# Minibinder design against an HNH endonuclease

The target is an HNH endonuclease from Actinomycetota.

Target sequence: MEAPNQVICECCELSVPERLASADRNAHGLVRGWICRQCNEHRGDPLKTARDHEYEVRVRWGETADELNNALDRADDYREKMLAAFRSRDNVLRQFEKLSRYHRETGHGCVCGKRRCEVLSIVDADWINDHLRRLHEREAM

Starting binder sequence: MTLKEGLEILLEKAKKNSGPLAKELKKSIKEMIKEVPDDFEVTDDEAKIFALKMILKSIKNLN

Computed backbone of the complex, before any changes:
């Protein structure tokens, strides 16, 4: 089986390919951790190591910002779709009211002729009837 | 509540049926759920309006 490709550098805490890292061993040869090539090459220069770390953090921040902006755009798009649906509420209720002539429980099945009507099974009839009643009351005013 | 939660409620109702409307509606809901953000908040009435609109569209698609 292949060893894992990625290890975490104990110095900079970044995930790097194992073949690009060096094992940090004790006096008995026991692996204590891993050091990436970049940290290993700059072992005596903490300012360069800090600058390289800052760059990686900045790149990651930019990627996160892009993901957030894309999520915000999708949310705005769905908000607009919901507003359009709400503006059409009365029309949607009227369309269903016309269809309800063919989909009513009769005790022996549905007016449409089916014993288990999918329409009656799926719709929220109580909610629809309440809102149709409210719609008709507004129009009678 | 979230729009995704409202769609999942409608999906469960559609799953209790095996006819052509339920099949079309399940397909439409599954496609919509993939696109909807997990945290898009709606009122209960908004979710029910959206659900009814999807049902009517599915009926129209069968005709």
């Amino acid at each position: 089986m292949e060893a894992p490709n990625q290890v975490i550098c104990e110095c900079c805490e970044l995930s790097v390919p194992e073949r690009l890292a060096s094992a940090d061993r004790n006096a008995h040869g026991l692996v204590r951790g891993w050091i990436c090539r970049q940290c290993n090459e700059h072992r005596g220069d903490p300012l360069k190591t800090a600058r390289d770390h800052e760059y990686e953090v900045r790149v990651r921040w930019g990627e996160t910002a892009d993901e957030l902006n894309n999520a915000l755009d999708r949310a705005d798009d769905y908000r607009e779709k919901m507003l359009a649906a709400f503006r059409s509420r009365d029309n949607v209720l009227r369309q269903f009211e016309k269809l309800s002539r063919y989909h009513r429980e009769t005790g022996h099945g549905c007016v449409c002729g089916k014993r288990r009507c999918e329409v009656l099974s799926i719709v929220d009839a109580d909610w629809i009837n309440d809102h149709l009643r409210r719609l008709h009351e507004r129009e009678a005013m | 509540m979230t729009l995704k939660e409202g769609l999942e409620i409608l999906l469960e109702k559609a799953k209790k049926n095996s006819g052509p409307l339920a099949k079309e509606l399940k397909k439409s809901i599954k496609e919509m759920i993939k696109e909807v953000p997990d945290d898009f908040e709606v009122t209960d009435d908004e979710a029910k309006i959206f659900a009814l609109k999807m049902i009517l569209k599915s009926i129209k698609n069968l005709n």

All structures and binding outcomes here are computed predictions, not measurements.

1. Here replacing the binder's Lys48 with Arg and Lys53 with Met keeps predicted binding about steady. Both sit in helix 3. Arg48 retains the positive charge and, like the lysine, forms a salt bridge with target Asp124 and lies against target Trp127. Met53 keeps the contact with target Val92 and adds target Ala85, nonpolar neighbours that suit it, but the pair brings no net gain. The starting design remains the baseline.

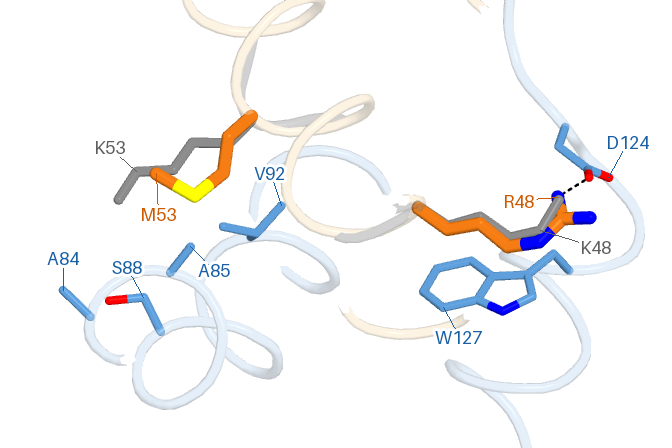
Lys48 to Arg and Lys53 to Met, with old side chains in gray, new ones in orange, and target residues including Ala85, Val92, Asp124 and Trp127 in blue. Dashes in these pictures mark polar contacts in a single prediction; the text counts only contacts that most of the models share.

2. If Leu56 to Tyr goes ahead, the baseline is predicted to remain the better binder. In helix 3, the leucine rests on target Val92 and Phe96. Tyrosine keeps Phe96 but trades Val92 for target Gln95, which suggests that its long, polar-tipped side chain fits this hydrophobic patch less well. Leu56 stays.

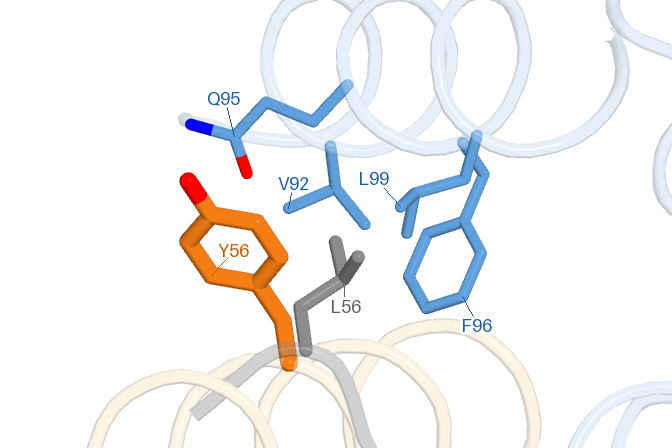
Leu56 to Tyr, with target Val92, Gln95, Phe96 and Leu99.

3. The variant with Leu21 to Tyr and Leu25 to Phe is expected to bind far less tightly than the baseline. Both helix 2 leucines touch target Ile122, and Leu21 also meets target Glu118 and Val119, with a backbone hydrogen bond to Glu118. The variant cannot be placed reliably on the target. Two rings may crowd a site that fits leucines, though their effects cannot be separated. Neither is kept.

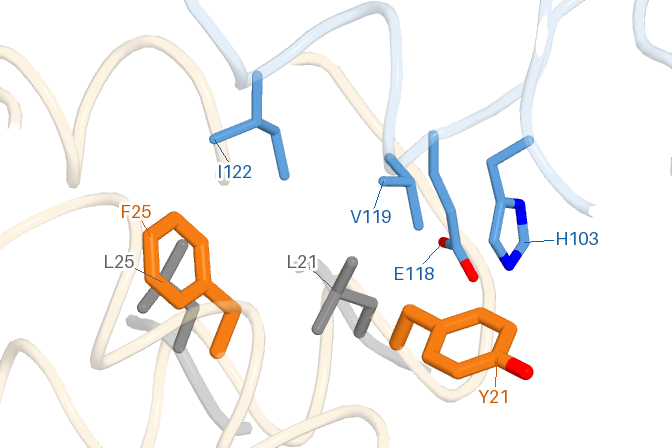
Leu21 to Tyr and Leu25 to Phe, with target Glu118, Val119 and Ile122.

4. Here Leu3 to Phe raises predicted binding. From helix 1, the leucine reaches only target Met82, whereas phenylalanine touches both Met82 and target Tyr78. Aromatic rings pack well against methionine and against other rings, so broader nonpolar contact is the likely benefit. This variant becomes the baseline.

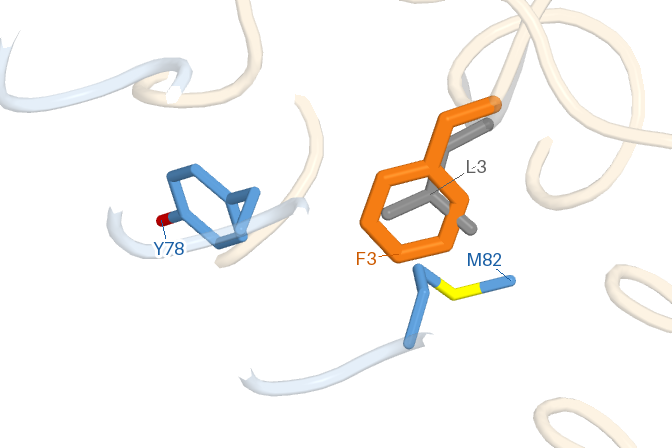
Leu3 to Phe, with target Tyr78 and Met82.

5. If Phe40 to Trp and Leu52 to Trp go ahead, the baseline is predicted to be much the better binder. Phe40, in the loop before helix 3, lies against target Tyr78, Arg79 and Met82. Leu52, in helix 3, sits among target Val92, Phe96 and Ile128. No dependable binding arrangement emerges with the tryptophans, perhaps because one or both are too large for their sites. Both are dropped.

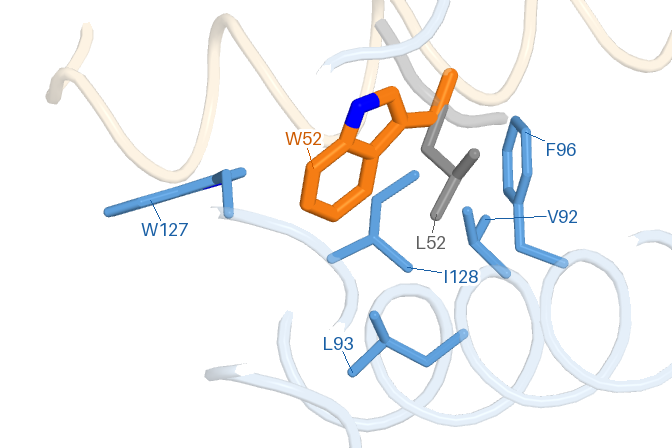
Leu52 to Trp, with target Val92, Leu93, Phe96, Trp127 and Ile128.

6. The Phe50 to Leu variant is expected to bind less tightly than the baseline. The helix 3 phenylalanine touches target Met82, while leucine makes no consistent contact with the target. Binder Glu35, Pro37 and Val42 also lose their respective contacts with target Tyr78, Ala75 and Met82. The ring therefore seems both to reach the target and to help seat this end of the binder. Phe50 stays.

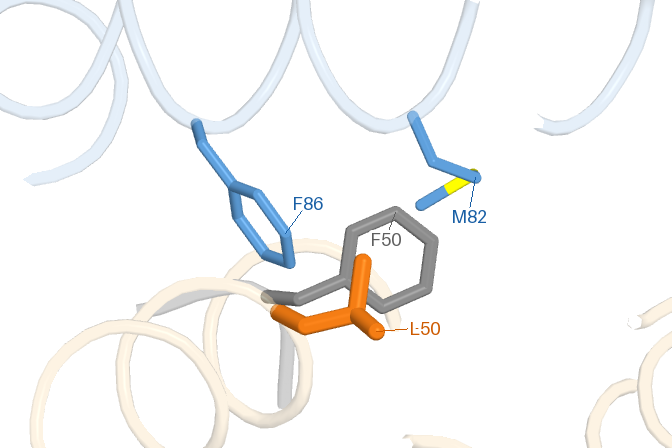
Phe50 to Leu, with target Met82 and Phe86 and the old binder laid onto the new pose.

7. Here Met32 to Phe together with Ile49 to Val lowers predicted binding. In helix 2, Phe32 keeps the methionine's contact with target Tyr78 and adds target Met82, but binder Phe40 loses Tyr78 and binder Val42 loses Met82. In helix 3, Ile49 spans target Ala85, Phe86, Arg89 and Trp127, and the shorter valine reaches only the last two. The cost could come from the new ring displacing the loop, from thinner packing at position 49, or from both. The baseline is unchanged.

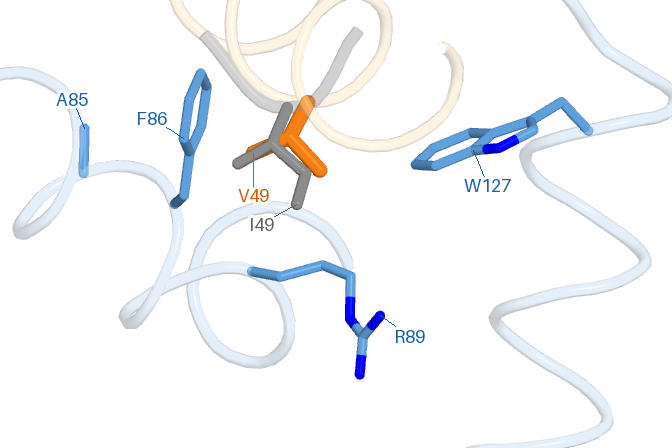
Ile49 to Val, with target Ala85, Phe86, Arg89 and Trp127.

8. If Ile49 to Ser and Leu56 to Ile go ahead, the baseline is predicted to bind far better than the variant. Serine is small and polar, a poor substitute for an isoleucine lying against target Phe86 and Trp127. At position 56, which faces target Val92, Gln95 and Phe96, isoleucine moves the branch closer to the backbone. Either could loosen helix 3's packing, but the modelled complex is too uncertain to show new contacts. Neither is carried forward.

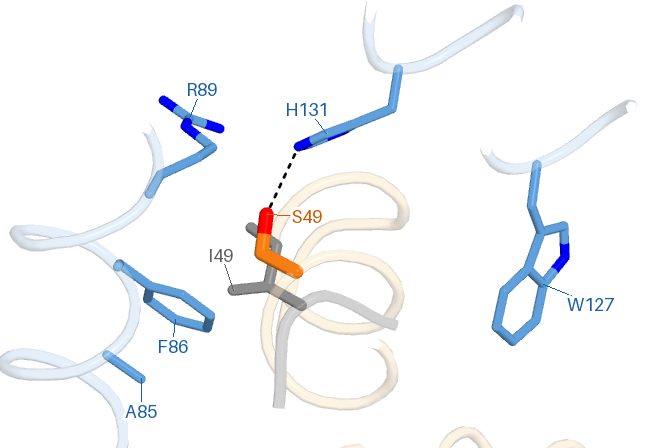
Ile49 to Ser, with target Ala85, Phe86, Arg89 and Trp127.

9. The Pro37 to Trp variant is expected to bind far less tightly than the baseline. The proline sits in the loop after helix 2, against target Ala75 and Tyr78. With tryptophan, the binder finds no well-defined position on the target. Proline is compact and restrains the backbone, so added bulk and a changed loop shape are both plausible causes. Pro37 stays.

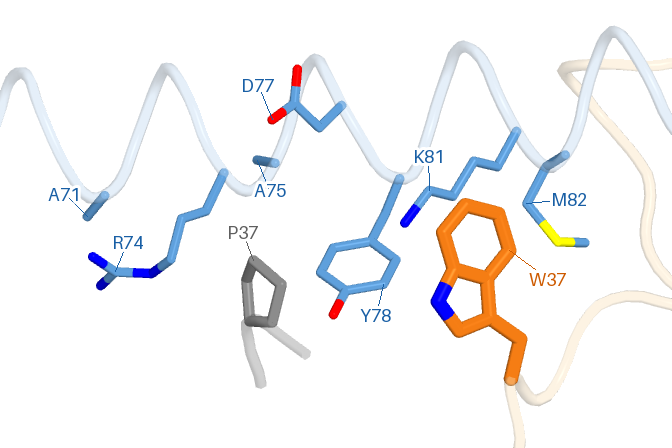
Pro37 to Trp, with the variant laid onto the earlier design's pose near target Arg74, Ala75 and Tyr78.

10. Here Ala47 to Ile with Leu56 to Asp sharply lowers predicted binding. Ala47, in helix 3, has no stable contact with the target, so a larger residue might act through the binder's own fold. Aspartate puts a charge where Leu56 meets target Val92, Gln95 and Phe96, and burying an unpaired charge is usually costly. The variant's placement is unreliable and neither replacement is isolated. Both are discarded.

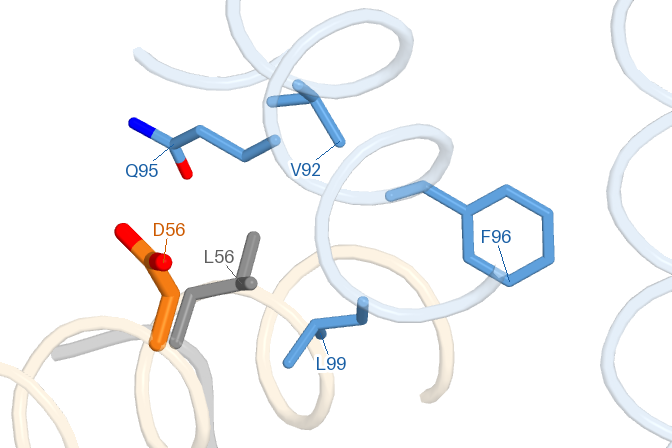
Leu56 to Asp, with target Val92, Gln95, Phe96 and Leu99.

11. If Asp45 to Glu and Lys53 to Gln go ahead, the baseline is predicted to be outperformed as a binder. Early in helix 3, Asp45 touches target Trp127 and hydrogen-bonds to it. Glutamate, one carbon longer, gives up that bond but stays against the ring, reaches target Phe86 and forms a salt bridge with target Arg89. Gln53 keeps target Val92 and adds target Ala85. In the binder's loop, Pro37 now touches target Arg79, Asp39 forms a salt bridge with it, and Phe40 trades target Tyr78 for Leu83. The new charge pairs are a plausible source of the gain, although neither replacement is tested alone. Both join Phe3 in the new baseline.

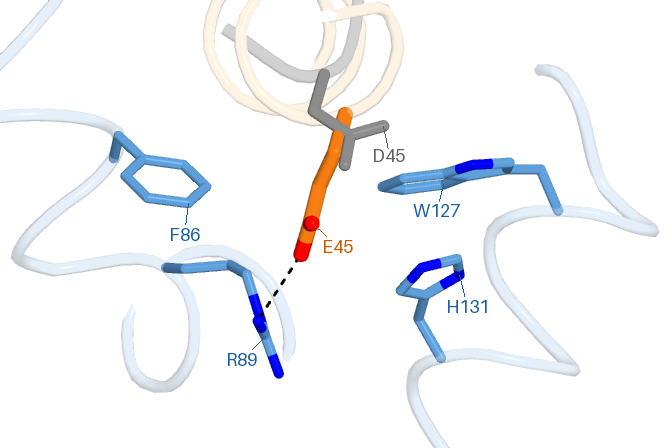
Asp45 to Glu, with target Phe86, Arg89, Trp127 and His131.

12. The Lys13 to Val variant is expected to bind much less tightly than the baseline. In helix 1, valine keeps the lysine's contact with target Ile122 and adds target Ala125, so the local contacts do not explain the drop. Farther away, binder Pro37 and Asp39 lose target Arg79, binder Phe40 moves from target Leu83 back to Tyr78, and binder Ile55 gains target Phe96. Valine is less favorable in helices and may alter how the whole binder sits. Lys13 stays.

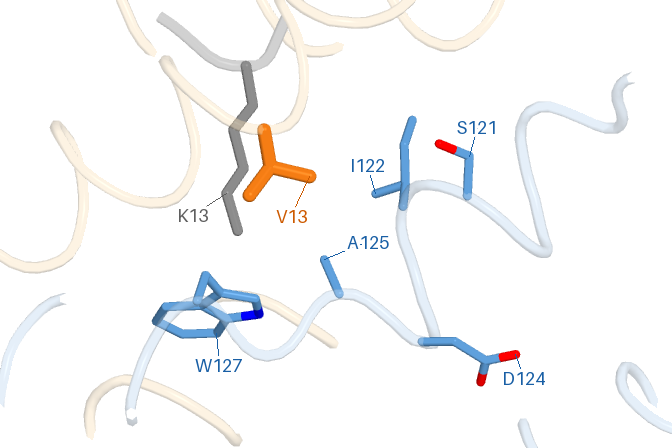
Lys13 to Val, with target Ser121, Ile122, Asp124 and Ala125.

13. Here Pro37 to Val with Leu56 to Tyr greatly lowers predicted binding, and the binder docks differently. Loop residue 37 leaves target Ala75 and Arg79 for target Ala85 and a backbone hydrogen bond to target Ser88. Tyr56 has no lasting contact, whereas the leucine meets target Gln95 and Phe96. Tyrosine alone is unfavorable in variant 2, and losing the proline may add to that cost. The baseline stands.

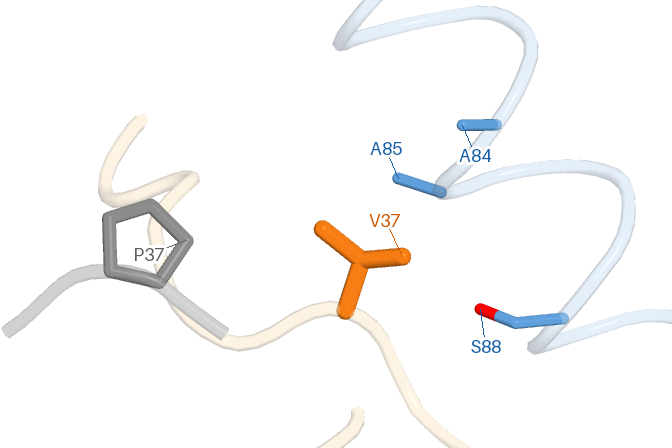
Pro37 to Val, with target Ala84, Ala85 and Ser88 and the old binder laid onto the new pose.

14. If Glu46 to Val goes ahead, the baseline is predicted to be the better binder by a wide margin. Either side chain touches target Met82 and Phe86 from helix 3, leaving no obvious local cause. Elsewhere, binder Glu35 loses its packing and salt bridge with target Arg74, and binder Pro37 loses target Arg79. New contacts from binder Pro37 and Phe40 to target Tyr78, and from binder Leu52 to target Trp127, apparently do not compensate. Glu46 stays.

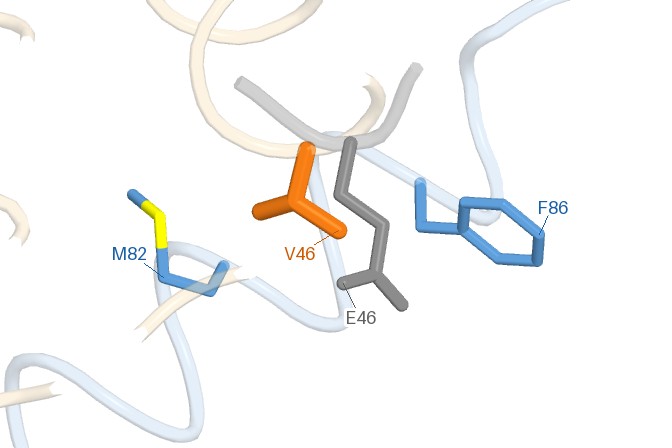
Glu46 to Val, with target Met82 and Phe86.

15. The Gly19 to Tyr variant is expected to bind far more weakly than the baseline. Gly19, in the loop between helices 1 and 2, makes a backbone hydrogen bond to target Glu118. The tyrosine variant yields no trustworthy model of the complex. Glycine allows backbone angles that other residues resist, and this turn may need that freedom or lack room for a ring. Gly19 is retained.

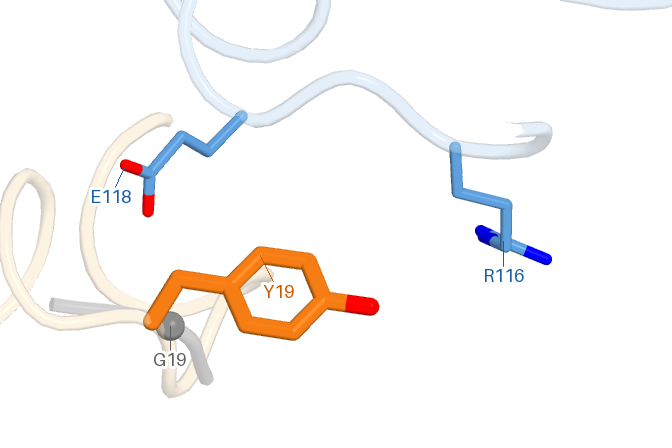
Gly19 to Tyr, with target Arg116 and Glu118.

16. Here Glu35 to Leu with Leu56 to Phe strongly lowers predicted binding. Glu35, in helix 2, lies against target Arg74 and Tyr78 and forms a salt bridge with the arginine, which leucine cannot do. Phenylalanine adds bulk where Leu56 meets target Gln95 and Phe96. Either could be responsible, and the binder's position is too uncertain to reveal more. Neither is kept.

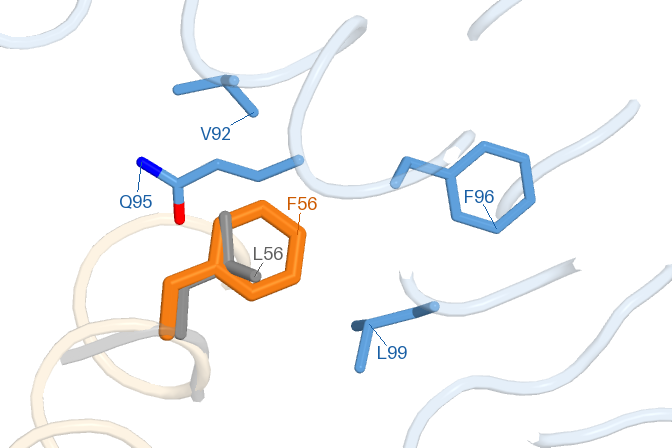
Leu56 to Phe, with target Val92, Gln95, Phe96 and Leu99.

17. If Asn17 to Lys and Phe40 to Val go ahead, the baseline is predicted to remain by far the better binder. In the first loop, Asn17 hydrogen-bonds to target Ser121, and lysine still touches that residue and bonds to its backbone. In the second loop, Phe40 covers target Arg79, Met82 and Leu83, while valine only grazes target Tyr78. Among other shifts, binder Lys13 loses target Ile122 and binder Ala22 loses its backbone bond to target Glu118. The missing ring is a likely contributor, but its effect is not isolated. Both replacements are dropped.

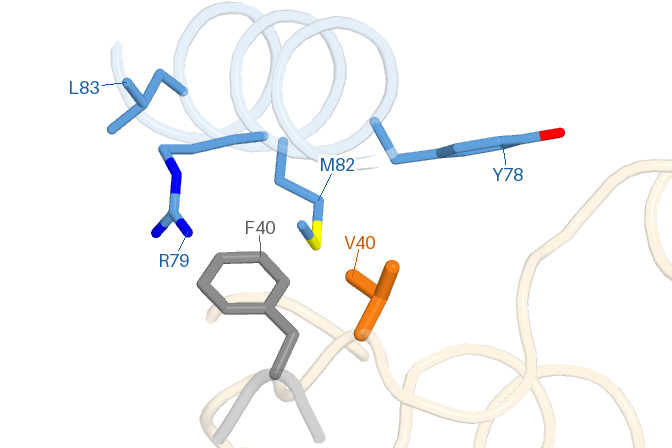
Phe40 to Val, with target Tyr78, Arg79, Met82 and Leu83.

18. The Leu25 to Tyr variant is expected to bind far less tightly than the baseline. The helix 2 leucine rests on target Ile122, and with tyrosine no clear binding mode appears. Together with variant 3, which includes phenylalanine here, this suggests little room for an aromatic ring. Leu25 stays.

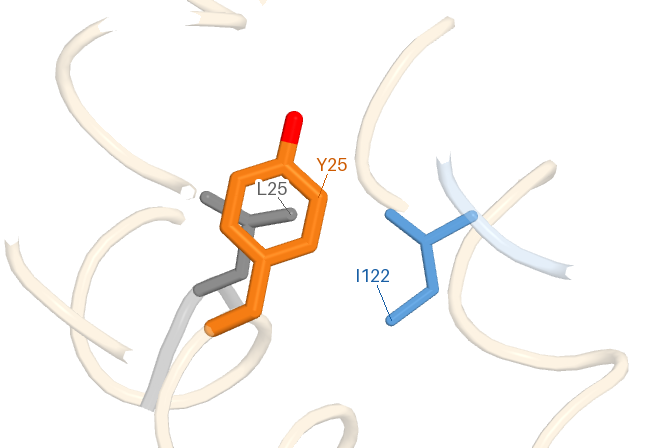
Leu25 to Tyr, with target Ile122.

The best design overall is variant 11, which carries Leu3 to Phe, Asp45 to Glu and Lys53 to Gln. It is predicted to bind better than the starting design, and its interface is modelled with confidence.

Final binder sequence: MTFKEGLEILLEKAKKNSGPLAKELKKSIKEMIKEVPDDFEVTDEEAKIFALQMILKSIKNLN

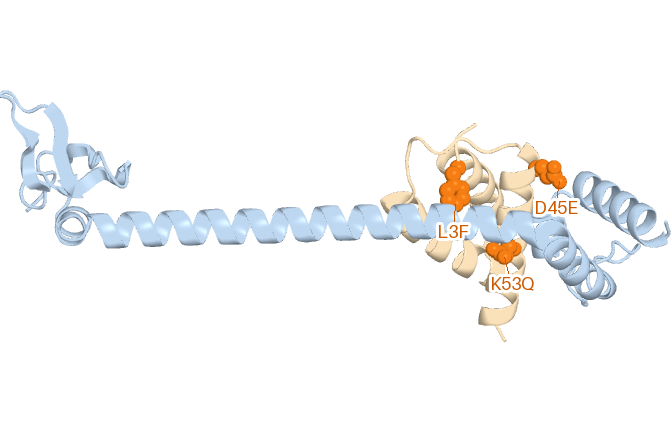
The whole final complex, with the target in pale blue, the binder in pale orange and the side chains that differ from the start as orange spheres.

Around target Tyr78 and Met82, the predictions favor phenylalanines at binder positions 3, 40 and 50, with Pro37 in the adjoining loop. Along the surface formed by target Phe86, Val92, Phe96 and Trp127, they favor medium-sized aliphatic side chains: binder Ile49, Leu52 and Leu56. Near target Glu118 and Ile122, they favor binder Leu21 and Leu25, and a Gly19 turn that offers backbone hydrogen bonds. The preferred design also pairs binder Glu35, Asp39 and Glu45 with target Arg74, Arg79 and Arg89, keeps a positive charge at binder position 48 for target Asp124, and places binder Gln53 against target Ala85 and Val92.

The predictions argue against tyrosine at binder positions 19, 25 and 56, tryptophan at 37 and leucine at 50. They also disfavor valine at 13 and 46, even though the local contacts survive. Enlarging residues 21, 32 or 52, resizing 40, shrinking 49, removing the charge at 35 and adding one at 56 all look unfavorable too, though that evidence comes only from paired replacements.